Mutating a minibinder against a DUF4937 protein

The target is a DUF4937 domain-containing protein from Thermoactinomycetaceae.

Target sequence: MEIPDKGSITRTLKGKWLRAADCMIAPGQETHFLNVQQTVWNPALAQSAGMFGGMVAKAIHPPVRYLIFSFWEEEAQRTYTKKVAQLRQQAETDRDTITITGYLVEENERWLVTG

Starting binder sequence: DELEEFRNILLQITDDEELKEELREAVRKYKAGVPGDTKRLARVVFRIVQEAARRVEEEGDEEIFEKLRELFSSFR

All structures and binding effects described here are predicted by computation, not measured in a laboratory.

Problem: Each mutant is compared with its parent, the best design so far, beginning with the starting binder. Binder Tyr30 hydrogen-bonds to target Asp22 and Arg65 and rests on Leu67, while binder Ala53 touches target Ile9 and Leu13. Could Tyr30Lys/Ala53Val cost the binder some of its grip?

Solution: Yes, the predicted grip loosens. The mutant cannot be placed reliably on the target, so its contacts are unknown. Trading a ring for a positive charge beside target Arg65 may hurt, but either mutation could be responsible.

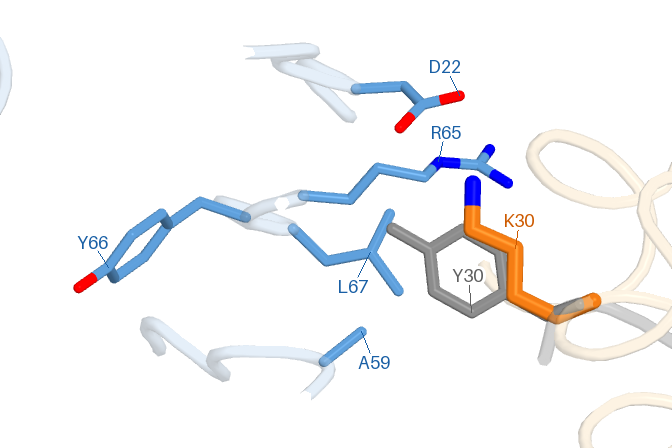
Tyr30Lys laid onto the parent's pose near target Asp22, Arg65 and Leu67, with the old side chain gray, the new one orange and target residues blue. Dashes in these pictures mark polar contacts in a single prediction; the discussion ignores those that don't recur across predictions.

Problem: Phe6, in the binder's first helix, lies against target Met55, Ala57 and Phe69. What happens to affinity when Phe6Val is introduced?

Solution: Predicted affinity holds about steady, and the parent stays. Valine only grazes target Met55 and Ala57, but new contacts elsewhere, including a backbone hydrogen bond from binder Glu2 to target Lys58, may compensate.

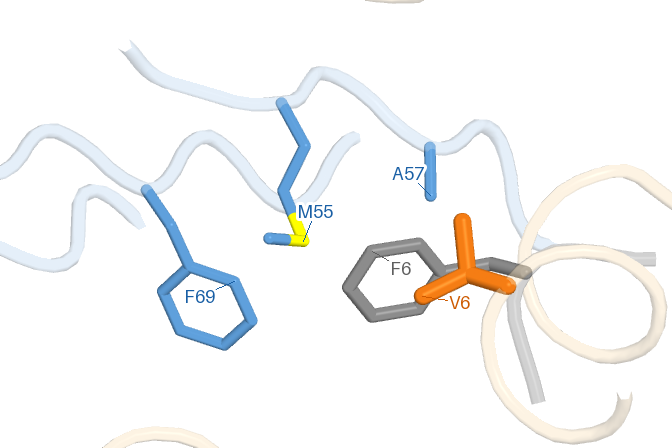
Phe6Val beside target Met55, Ala57 and Phe69.

Problem: Gln50, in the binder's third helix, just brushes target Leu13, Gly15 and Glu107. Suppose Gln50Lys were present. Would this make a poorer binder?

Solution: No, it is predicted to be a better one, and it becomes the parent. Lysine hydrogen-bonds to the backbone of target Thr12, Leu13 and Gly15 and forms a salt bridge with Glu107. A target helix ends here, and its exposed carbonyl oxygens, together with the nearby acid, probably welcome a positive charge.

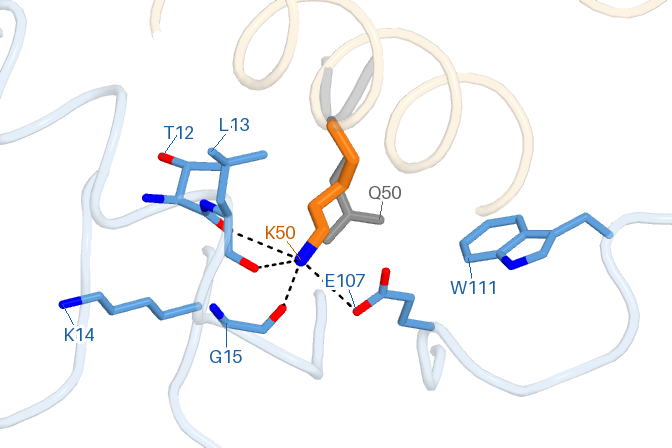
Gln50Lys with target Thr12, Leu13, Gly15 and Glu107.

Problem: Phe72, in the binder's tail, contacts target Pro4, Ile9, Met55 and Phe71. Could Phe72Ile weaken the binder's grip?

Solution: No, the modelled grip tightens, and Ile72 is carried forward. Isoleucine makes only light contact with target Ile9, Thr12, Gly54 and Met55, but binder Ser73 gains a backbone hydrogen bond to target Gly54. A somewhat smaller side chain may let the tail settle against that target strand.

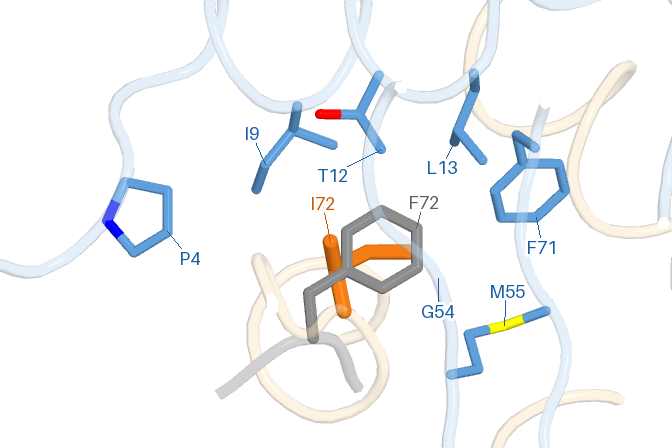
Phe72Ile among target Pro4, Ile9, Gly54, Met55 and Phe71.

Problem: Ala53, in the binder's third helix, now rests on target Leu13. What happens to affinity when Ala53Val is introduced alone?

Solution: Computed affinity falls sharply. Valine touches target Thr10 as well as Leu13, while binder Leu68 loses target Ile9. The helices may sit too close here for anything larger than alanine.

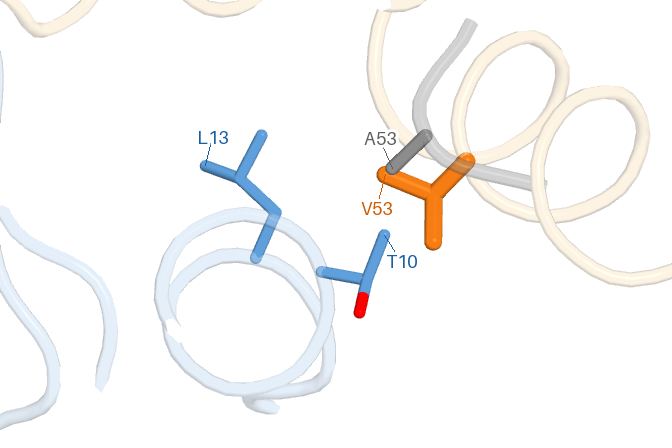
Ala53Val facing target Thr10 and Leu13.

Problem: Binder Ser73 shares a backbone hydrogen bond with target Gly54. Suppose Ser73Ala were present. Would binding be poorer?

Solution: Yes, predicted binding is poorer. Alanine keeps the backbone bond, so the local contacts do not explain the result, although farther away binder Val56 loses target Thr10.

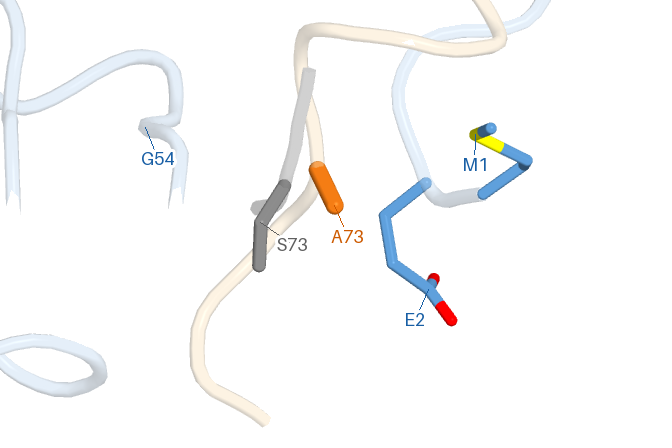
Ser73Ala near target Met1, Glu2 and Gly54.

Problem: Tyr30, in the binder's second helix, hydrogen-bonds to target Asp22 and Arg65 and touches Leu67. Binder Glu57, in the third, lies on target Thr10. Could Tyr30Trp/Glu57Leu cost the binder some grip?

Solution: No, the predicted grip tightens greatly, and both mutations join the parent. Tryptophan keeps a hydrogen bond to target Asp22 and contact with Arg65 and Leu67, and also reaches Ala59. Leucine covers target Leu13 as well as Thr10, and binder Lys39 gains a salt bridge to target Glu109. Both new side chains plausibly bury more nonpolar surface, but their contributions cannot be separated.

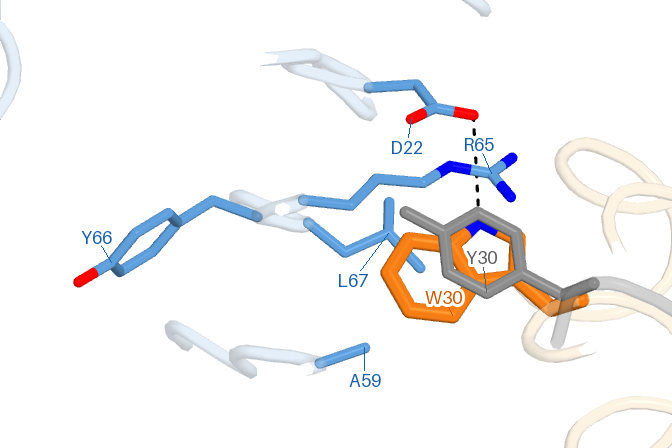
Tyr30Trp with target Asp22, Ala59, Arg65 and Leu67.

Problem: Leu19, in the binder's second helix, has no lasting contact with the target. What does Leu19Phe do to affinity?

Solution: Predicted affinity drops steeply. Phenylalanine finds no stable partner either, while binder Leu3 loses target Ala59 and binder Lys39 loses target Leu104 and Val105. The effect looks indirect, perhaps because the ring disturbs the packing of the binder's own helices.

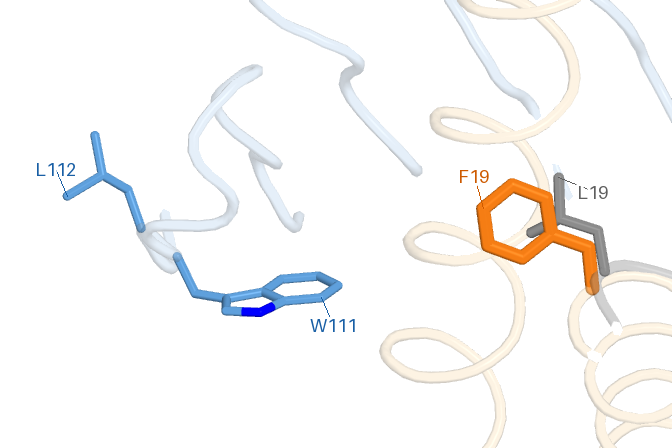
Leu19Phe with target Trp111 and Leu112.

Problem: Binder Leu19 stands clear of the target, while binder Ile72 now sits against target Ile9 and Met55. Suppose Leu19Met/Ile72Val were present. Would the binder be poorer for it?

Solution: Yes, far poorer in the prediction. Methionine skims target Trp111, and valine contacts target Phe52 in place of Ile9 and Met55. Valine may be too short to fill isoleucine's place, though the methionine could also be at fault.

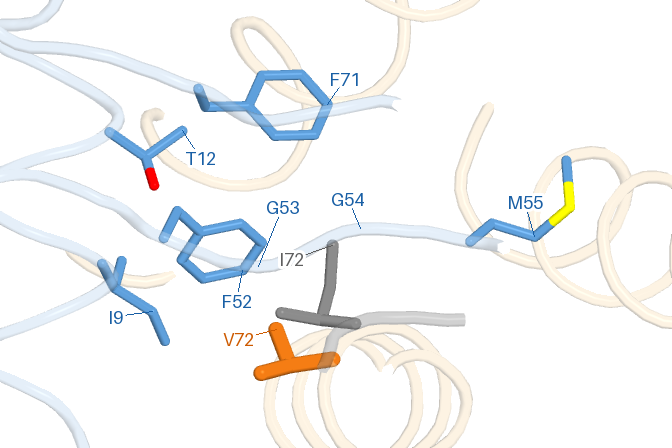
Ile72Val near target Ile9, Phe52 and Met55.

Problem: Gly60, in the loop between the binder's third and fourth helices, scarcely reaches target Lys6. Could Gly60Trp loosen the binder's hold?

Solution: Yes, the computed hold is much looser. Tryptophan lies against target Pro4 and Lys6, but the distant hydrogen bonds from binder Leu3 to target Lys58 and from binder Trp30 to target Asp22 disappear. The turn may need glycine's flexibility, or the large ring may tilt the binder.

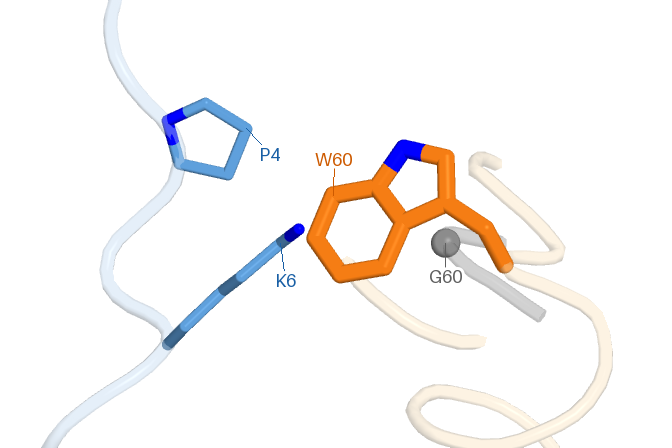
Gly60Trp beside target Pro4 and Lys6.

Problem: Val45, in the binder's third helix, touches target Met55. What happens to affinity with Val45Ile?

Solution: Modelled affinity falls a long way. Isoleucine adds contact with target Phe69, but binder Phe6 loses that same ring, and binder Leu3 loses its backbone bond to target Lys58. Even an extra methyl group seems to crowd the binder's first helix.

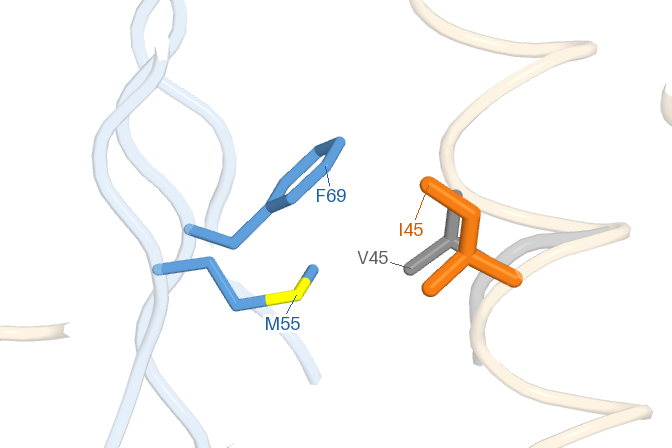
Val45Ile against target Met55 and Phe69.

Problem: Binder Arg47, in the third helix, has no consistent target partner, and binder Leu68, in the fourth, touches target Ile9. Suppose Arg47Val/Leu68Phe were present. Would binding suffer?

Solution: Yes, predicted binding suffers badly. Valine meets target Trp111 and phenylalanine touches target Ile9 and Thr12, but binder Lys39, Phe46 and Val56 each give up contact. Valine's poor fit to helices or the ring's bulk could be the cause, and this mutant cannot tell them apart.

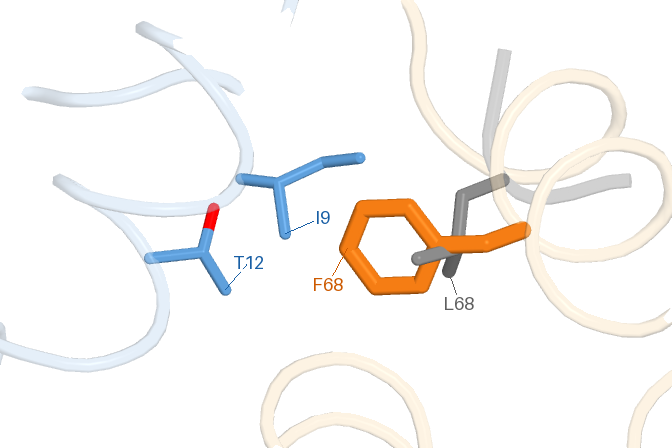
Leu68Phe beside target Ile9 and Thr12.

Problem: Gly33, in a binder loop, lightly touches target Arg65, and binder Ala53 rests on target Leu13. Could Gly33Asp/Ala53Trp cost the binder some of its grip?

Solution: Yes, the predicted grip loosens greatly. Aspartate forms a salt bridge with target Arg65 and tryptophan spreads over target Ile9, Thr12 and Leu13, but the bridge from binder Lys39 to target Glu109 is lost. Crowding at binder position 53 would agree with Ala53Val, though replacing a loop glycine may matter too.

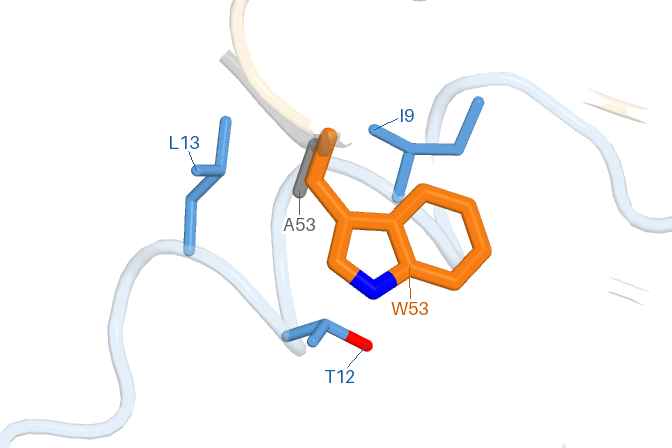
Ala53Trp against target Ile9, Thr12 and Leu13.

Problem: Phe46, in the binder's third helix, nestles among target Lys16, Trp17, Leu18, Phe71, Val105, Glu106 and Glu107. How does affinity respond to Phe46Leu?

Solution: Computed affinity falls heavily. Leucine retains target Leu18, Phe71, Val105 and Glu106 but loses Lys16, Trp17 and Glu107. Being nonpolar is apparently not enough, and it may take a broad, flat ring to span this pocket.

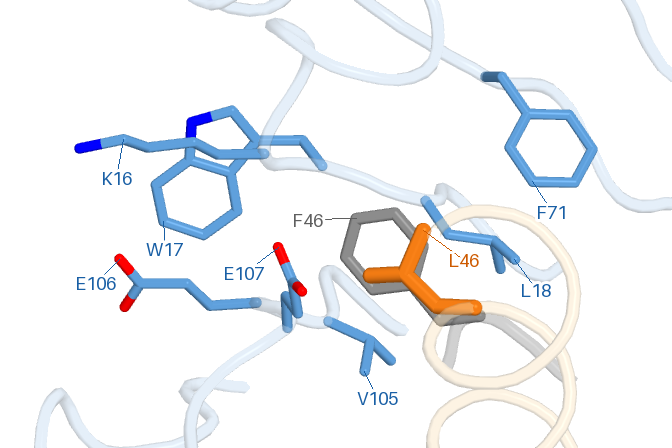
Phe46Leu among target Lys16, Trp17, Leu18, Phe71 and Val105.

Problem: Binder Ser73 holds target Gly54 through its backbone. Suppose Ser73His were present. Would this be a poorer binder?

Solution: No, it is predicted to be about as good, and the parent keeps serine. Histidine preserves the backbone bond and adds contact with target Met1 and Val56, to no clear benefit. Given alanine's result, this position may prefer a polar side chain.

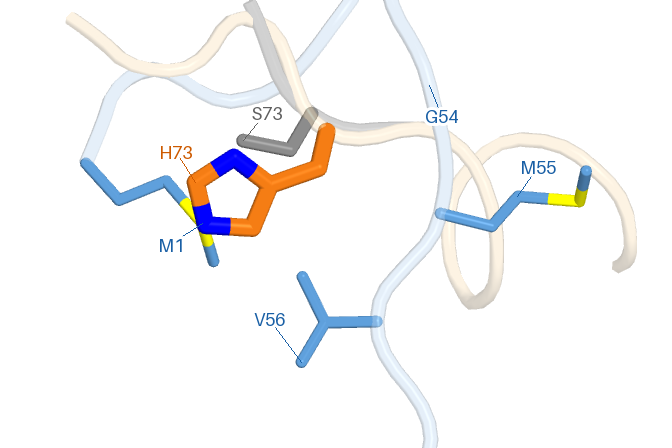
Ser73His near target Met1, Gly54 and Val56.

Problem: Binder Val45 sits on target Met55. Could Val45Leu weaken the grip on the target?

Solution: Yes, the modelled grip is far weaker. Leucine touches target Met55, Phe69 and Phe71, but binder Leu3 and Trp30 lose their hydrogen bonds to target Lys58 and Asp22, respectively. Leucine and isoleucine branch differently yet both do badly, which points to size as the likely trouble.

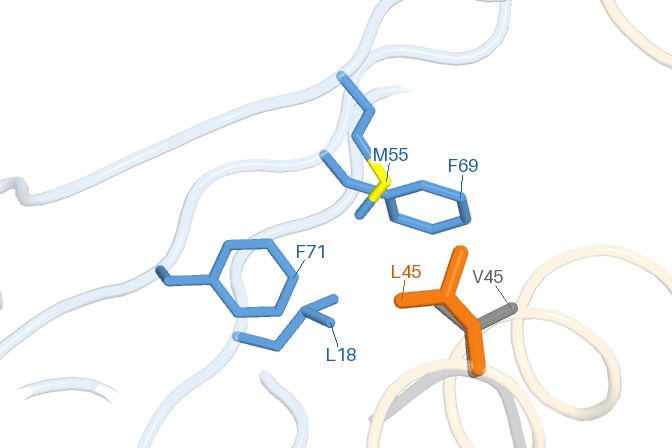
Val45Leu with target Leu18, Met55, Phe69 and Phe71.

Problem: Binder Ile72 contacts target Ile9 and Met55. What happens to affinity when Ile72Phe puts the original residue into the current parent?

Solution: Predicted affinity falls sharply. The ring touches target Pro4, Gly53, Gly54, Met55 and Phe71, but binder Val45 loses target Met55, and binder Lys39 loses its bonds to target Leu104 and Glu109. The ring's wider contact seems to come at the expense of the overall fit.

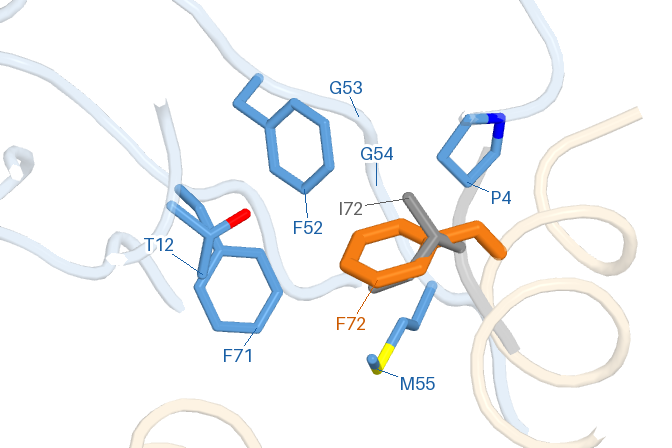
Ile72Phe among target Pro4, Gly53, Gly54, Met55 and Phe71.

Problem: Arg76, at the binder's C-terminus, leans on target Ala46 and hydrogen-bonds to its backbone. Suppose Arg76Ile were present. Would the binder become poorer?

Solution: Yes, it is expected to be much poorer. Isoleucine lets go of target Ala46, and its backbone bonds to target Asn42 instead. Arginine's long, hydrogen-bonding side chain probably tethers the tail in a way that isoleucine cannot.

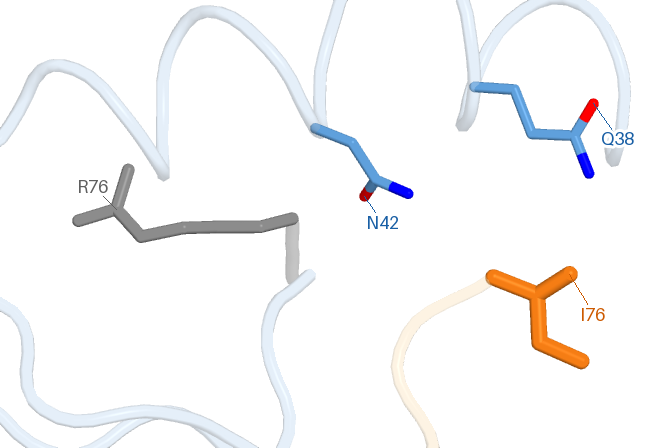
Arg76Ile near target Gln38 and Asn42, with the parent laid onto the mutant's pose.

Problem: Binder Ala52, in the third helix, makes no regular target contact, and binder Arg69, in the fourth, only brushes target Ile3, Pro4 and Ile9. Could Ala52Gly/Arg69Asn cost the binder some grip?

Solution: Yes, the predicted grip is far looser. Neither new residue settles against the target, and binder Leu3 and Lys39 lose hydrogen bonds to the target's backbone. Glycine and asparagine are both poor helix formers, so either may unsettle the binder's fold.

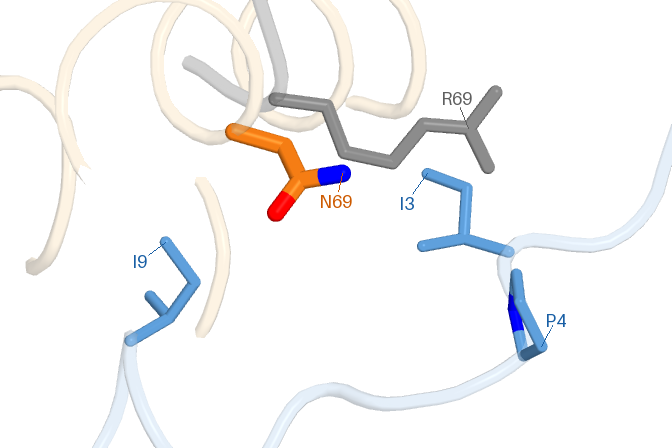
Arg69Asn with target Ile3, Pro4 and Ile9.

The best design overall carries Tyr30Trp/Gln50Lys/Glu57Leu/Phe72Ile. It is predicted to bind far better than the starting binder, and its interface is modelled with confidence.

Final binder sequence: DELEEFRNILLQITDDEELKEELREAVRKWKAGVPGDTKRLARVVFRIVKEAARRVLEEGDEEIFEKLRELISSFR

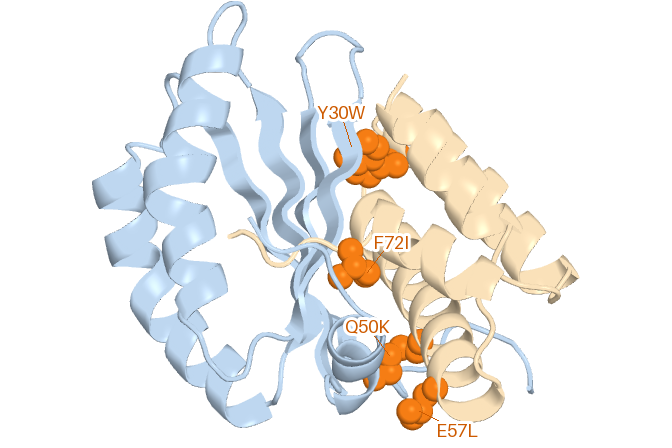
The final complex, with the target pale blue, the binder pale orange and the side chains that differ from the start as orange spheres.

The predictions favor a binder whose third helix carries the center of the interface. That helix wants an aromatic ring at position 46 for the pocket around target Leu18, Phe71 and Val105, and lysine at 50 to cap the target helix and pair with target Glu107. Tryptophan at binder position 30, beside target Asp22 and Arg65, and leucine at 57, over target Thr10 and Leu13, are favored as a pair. The binder's tail does best with a medium-sized isoleucine at 72, serine or histidine at 73, where the backbone bonds to target Gly54, and arginine at 76.

The predictions also favor keeping binder Val45 and Ala53 small, leaving Leu19 and Gly60 alone and, more tentatively, avoiding poor helix formers within helices. Above all, they argue against bulk that adds local contact while disturbing distant anchors. Many of the poorer mutants touch more of the target at the mutated site, yet lose the hydrogen bonds made by binder Leu3, Trp30 or Lys39.